Biochemist: The target is the sulfur carrier protein ThiS from Actinomycetes: MKPSPDTVRTGPAVSVNGETRSLARDTTLAELVATLSASPSGVAAAVNESVVPRGEWHRTTLTDGDRVEVLTAVQGG

The starting nanobody, numbered sequentially, is: QVQLVETGGGLVQPGGSLRLSCTASGFVDSDGIVTWYRQAPGKQRELVAVIDVGDGSANYTDSVRGRFTISRDNTKNMVYLQMNSLKPEDTAVYYCNVWGAPSWGQGTQVTVSS

Modelled complex:
Amino acid sequence: MKPSPDTVRTGPAVSVNGETRSLARDTTLAELVATLSASPSGVAAAVNESVVPRGEWHRTTLTDGDRVEVLTAVQGG
Amino acid sequence: QVQLVETGGGLVQPGGSLRLSCTASGFVDSDGIVTWYRQAPGKQRELVAVIDVGDGSANYTDSVRGRFTISRDNTKNMVYLQMNSLKPEDTAVYYCNVWGAPSWGQGTQVTVSS
Repeated sequence: MKPSPDTVRTGPAVSVNGETRSLARDTTLAELVATLSASPSGVAAAVNESVVPRGEWHRTTLTDGDRVEVLTAVQGG
Repeated sequence: QVQLVETGGGLVQPGGSLRLSCTASGFVDSDGIVTWYRQAPGKQRELVAVIDVGDGSANYTDSVRGRFTISRDNTKNMVYLQMNSLKPEDTAVYYCNVWGAPSWGQGTQVTVSS
């Protein structure tokens, strides 16, 4: 059976660095970061004010209303 | 439970410098992630800097890049945020946090005003 319109079109809406984005259902943090940076090297990401270690991105599923902050490494300090 | 205490805030003029300290009392995972956040009045708390204490890598939000440096003192298990070239826009309560910590500390006030 095809998903209902609500299921197909109501994936989570999240904030990424202050800008709203609509995501597919079950999108992980790893997948979101891949759309923002060609390389995950030197990237830090936080969900709802909690920085997520890179090893956890693949199992961090984003949900509606999540606030995501992504820091890319342009200069290591 | 881990308690984090932020110190080093104060009143400075634009262009000035401050060094904030994040001190943990209690158990801290030695390969964890330490962050600095800040919250200006009426605004959401925003991520400022991150250090991975395992490999020492650091990341910064764009508005502080080149001005702030997060670092760790290996001998004291402390994390610092060196803030240079401060601007009025940096005025906020600054918080440090660690991965897995249950709550925020009280923070330390930084005020940049002429």

Structural biologist: All structures and outcomes here are model predictions, not measurements.

Biochemist: The first trial is T35N/V50H/W99F. Binder T35 and V50 touch target V51, V50 also meets target A44, and binder W99 contacts target P53. Is this variant predicted to bind more strongly than the start?

Structural biologist: No, much more weakly. It finds no reliable placement, and the three changes cannot be judged separately.

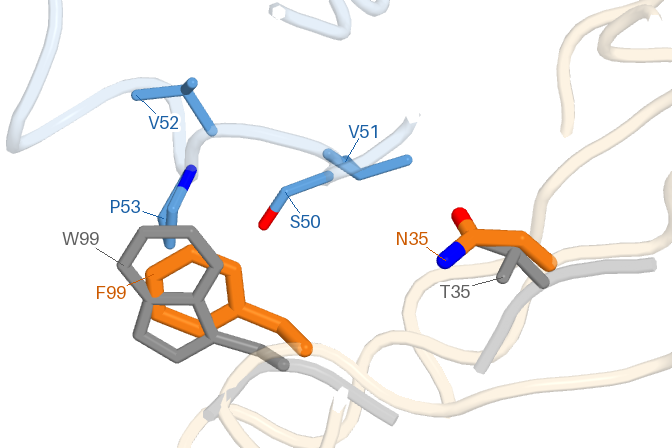
W99F and T35N near target V51 and P53, with old side chains gray, new ones orange and target residues blue. These views use one predicted model apiece and draw its polar contacts as dashes; the discussion ignores those that don't recur across predictions.

Biochemist: Take T35F/N59D. N59, in CDR2, rests against target V43, A44 and L71. Does the pair undermine predicted binding?

Structural biologist: Yes, severely, leaving the docking uncertain. Phenylalanine may crowd target V51, or aspartate may bury a charge against nonpolar residues.

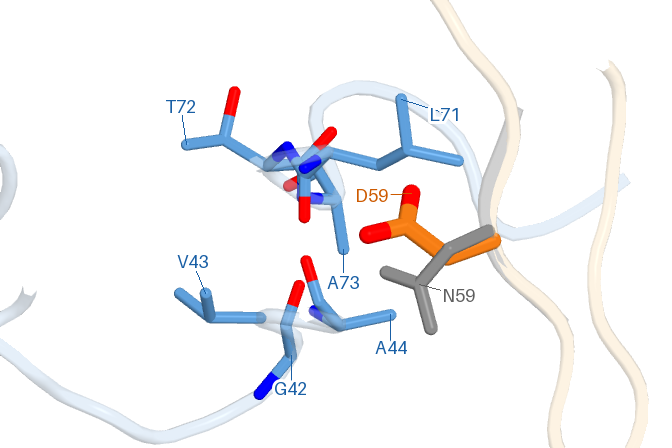
N59D, overlaid on the earlier pose, near target V43, A44 and L71.

Biochemist: In I33V/T35L/W99A, both CDR1 positions start against target V51. Is the modelled binding tighter or looser?

Structural biologist: Far looser, with no dependable pose. Alanine plausibly removes the ring that covers target P53.

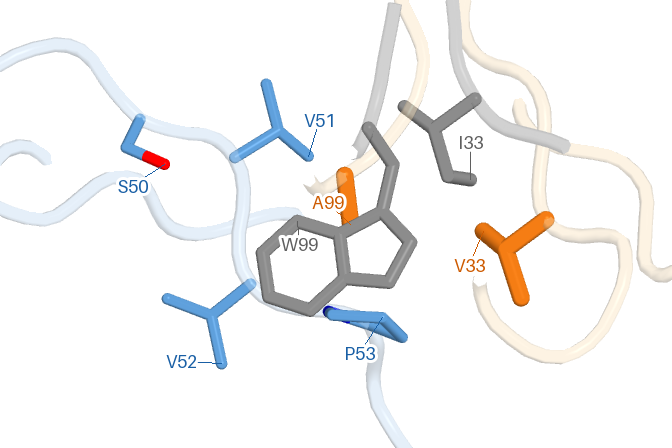
W99A and I33V near target V51 and P53.

Biochemist: T35F/A58V/N59R revisits two contact positions and adds A58, which makes no lasting contact. Is it a stronger binder in the model?

Structural biologist: No, far weaker, and its position is unresolved. Positive charge at 59 may be unwelcome too, although T35F confounds the comparison.

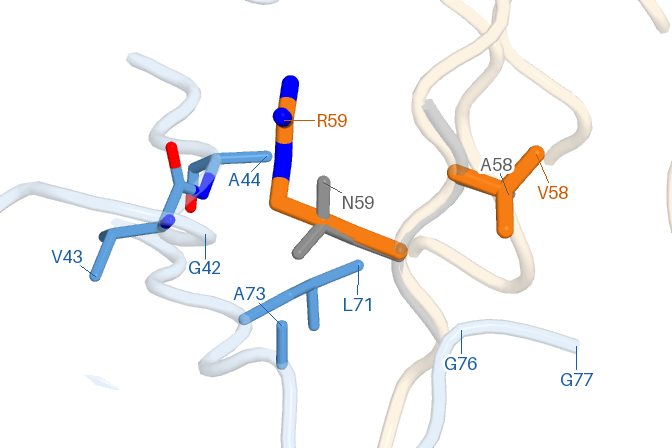
N59R and A58V, overlaid on the earlier pose, near target A44 and L71.

Biochemist: V50P/N59D replaces both residues flanking target A44. Does that undermine the predicted interaction?

Structural biologist: Yes, badly; no convincing complex forms. Proline could distort the binder's strand, and aspartate again faces a nonpolar patch.

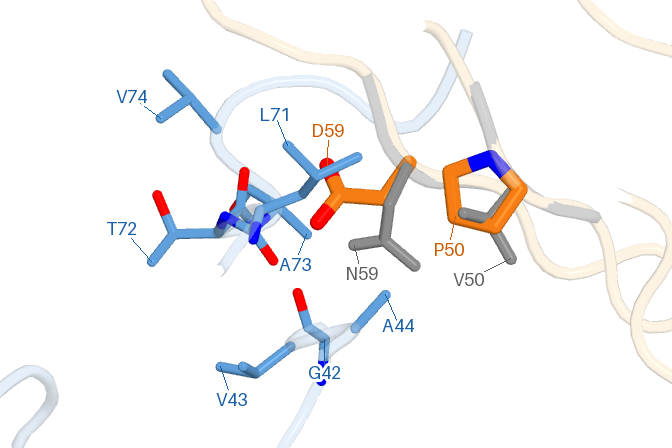
N59D and V50P, overlaid on the earlier pose, near target V43, A44 and L71.

Biochemist: T35V/A58V/N59E alters the contacts with target V51 and the A44 patch. Is binding expected to tighten or loosen?

Structural biologist: To loosen greatly, with no settled orientation. Every charge tried at 59 has accompanied a large loss, though never alone.

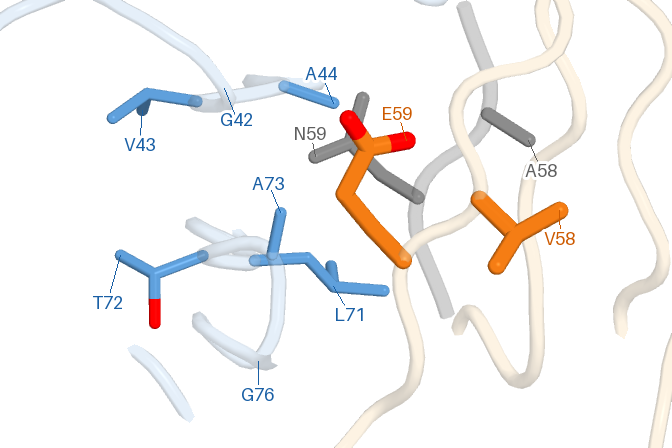
N59E and A58V near target V43, A44 and L71.

Biochemist: T35H/V50D/A58P replaces two neighbors of target V51. Is predicted binding stronger?

Structural biologist: No, much weaker, without a trustworthy pose. Burying aspartate between target A44 and V51 would probably be costly.

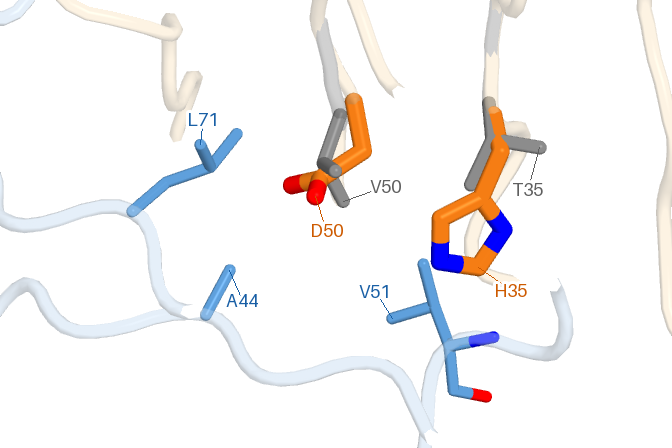
V50D and T35H, overlaid on the earlier pose, near target A44, V51 and L71.

Biochemist: T35I/V50T changes the same two neighbors. Does it undermine the modelled binding?

Structural biologist: Yes, heavily, and the docking is unclear. Isoleucine may fit poorly at 35, or threonine's hydroxyl may lack a partner at 50.

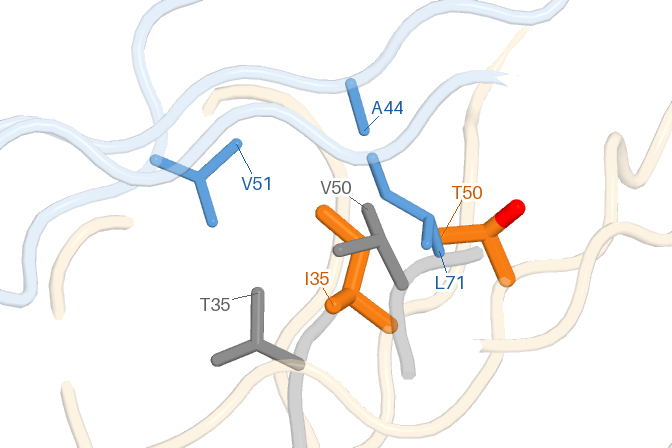
V50T and T35I near target A44, V51 and L71.

Biochemist: In I33Y/V50A, both original residues touch target V51. Is the prediction tighter or looser?

Structural biologist: Neither; it roughly matches the start, which remains the current lead. Y33 hydrogen-bonds to the backbone of target V43 and contacts A44, V51 and P53, while A50 only grazes target A44 and L71. The larger ring may offset the smaller side chain.

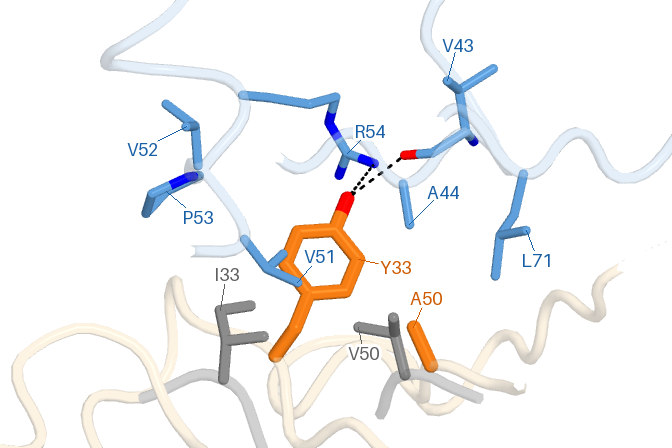
I33Y and V50A near target V43, A44, V51 and P53.

Biochemist: I33M/V50T/A58P changes those positions again, plus the noncontacting A58. Is it computed to bind more strongly?

Structural biologist: No, more weakly, with no firm placement. V50T has now appeared in two losses, hinting that this spot prefers a nonpolar group.

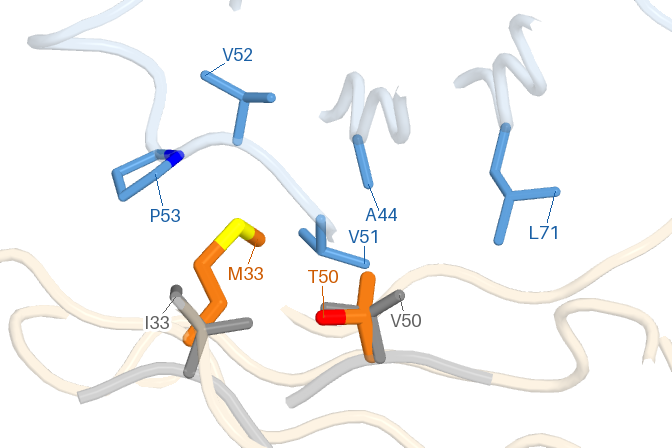
I33M and V50T near target A44, V51 and P53.

Biochemist: N59V/W99Y alters the contacts with the target's A44 patch and P53. Does it undermine predicted binding?

Structural biologist: No, it builds on it and becomes the current lead. V59 meets target G42, A44, L71 and T72, and Y99 keeps P53. Binder I33 also reaches P53, and binder R65 hydrogen-bonds to the backbone of target T72. Valine plausibly suits the nonpolar patch, but either change could be responsible.

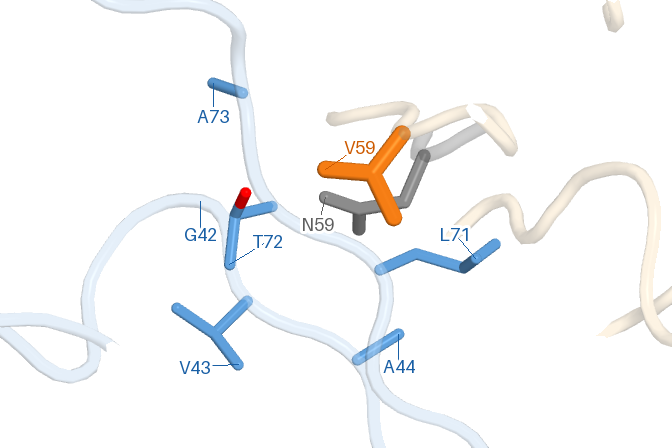
N59V near target G42, A44, L71 and T72.

Biochemist: From that lead, V50I/V59A/Y99F changes both new residues and V50, which touches target A44. Is modelled binding tighter or looser?

Structural biologist: Looser. I50 and F99 gain target V51, and binder Y60 reaches target V74. However, A59 loses target G42 and A44, and binder I33 leaves P53. Alanine may underfill the patch, or tyrosine's hydroxyl may matter.

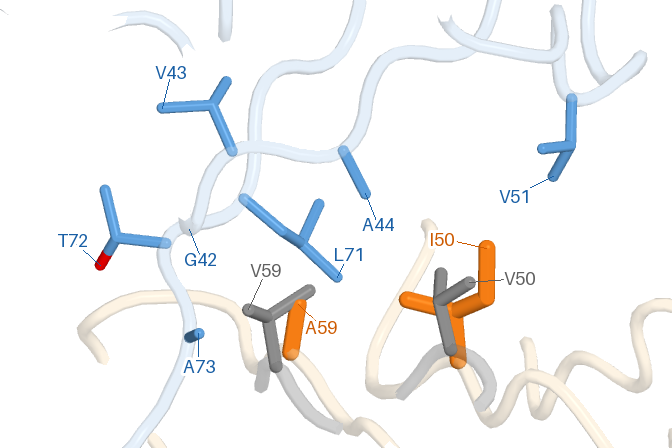
V59A and V50I near target A44, V51, L71 and T72.

Biochemist: V59N/Y99I restores asparagine at the A44 patch and replaces the ring against target P53. Is it predicted to be stronger than the current lead?

Structural biologist: No, weaker. N59 retains only target A44 and L71. I99 touches target V51 and P53, but binder I33 again loses P53. Tyrosine may help organize that corner.

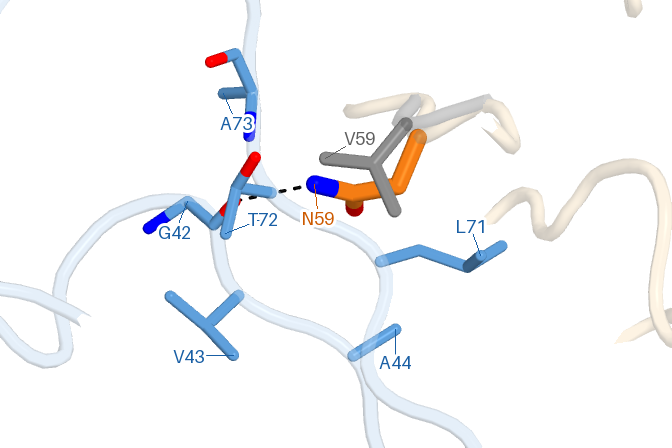
V59N near target G42, A44, L71 and T72.

Biochemist: T35I/V59L enlarges the residues against target V51 and L71. Does it undermine the lead's expected binding?

Structural biologist: Yes, sharply, and the pose becomes uncertain. Either site may lack room, and T35I was also in an earlier large loss.

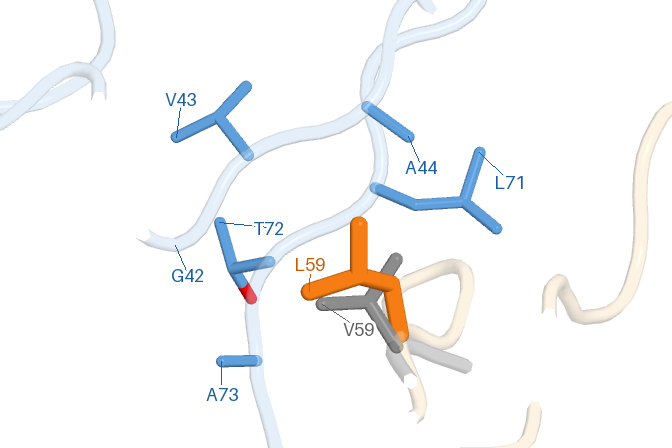
V59L near target A44, L71 and T72.

Biochemist: V59N/G100P changes the A44 contact and a CDR3 glycine with no persistent contact. Is the prediction tighter or looser?

Structural biologist: Neither, so the lead stands. N59 hydrogen-bonds to the backbone of target G42 and touches A44, L71 and T72; P100 makes no consistent contact. Asparagine seems tolerable, which points to Y99I in the earlier loss, unless proline compensates here.

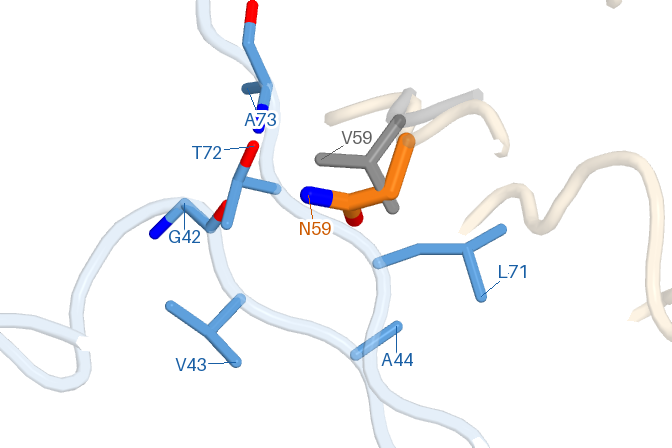
V59N near target G42, A44, L71 and T72.

Biochemist: In I33L/T35N/P102N, I33 touches target V51 and P53, T35 touches V51, and P102 has no regular partner. Is predicted binding stronger than the current lead's?

Structural biologist: Yes, much stronger, and all three changes are kept. L33 retains only target P53, N35 keeps V51, and N102 remains unengaged. Binder D31 gains P53, and framework Y37 now hydrogen-bonds to target E69. The binder may seat better, though no single change can be credited. T35N was also in the first trial's loss, so its context evidently matters.

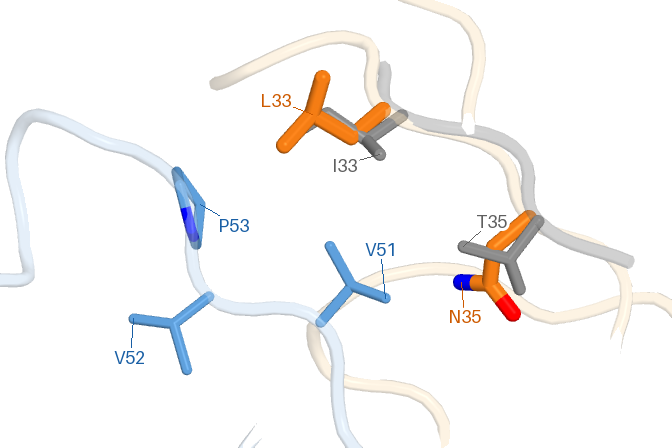
I33L and T35N near target V51, V52 and P53.

Biochemist: Which design is best overall?

Structural biologist: That one, carrying I33L/T35N/N59V/W99Y/P102N. It is predicted to bind far better than the start, with moderate confidence in the interface.

Its sequence is: QVQLVETGGGLVQPGGSLRLSCTASGFVDSDGLVNWYRQAPGKQRELVAVIDVGDGSAVYTDSVRGRFTISRDNTKNMVYLQMNSLKPEDTAVYYCNVYGANSWGQGTQVTVSS

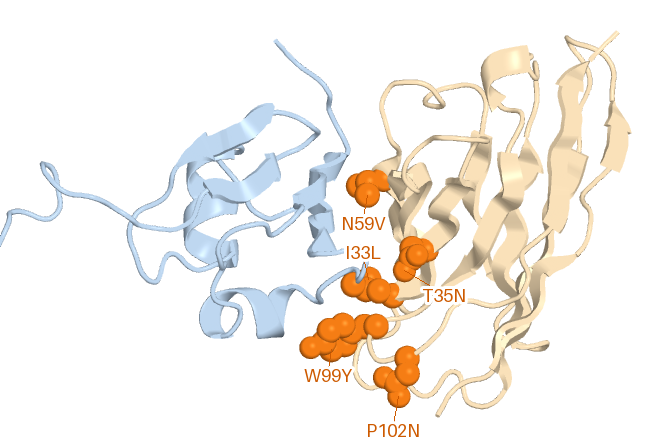
The final complex, target pale blue and binder pale orange, with changed side chains as orange spheres.

Biochemist: What does this target want from a binder?

Structural biologist: The predictions favor nonpolar cover for target A44, V51, P53 and L71. In the binder, that means valine at 50, a compact neutral residue such as valine or asparagine at 59, and tyrosine at 99 with leucine at 33 around P53. Position 35 appears to suit a small polar side chain.

The framework supplies much of the rest and was never varied. Binder Y37 and L47 hydrogen-bond to target E69, R45 pairs with target E49 and hydrogen-bonds to R67, and R65 bonds to the backbone of target T72.

The predictions disfavor charge at 59, polar residues or proline at 50, bulky or nonpolar replacements at 35, and losing the ring at 99. Each warning is an inference, because every trial combines changes.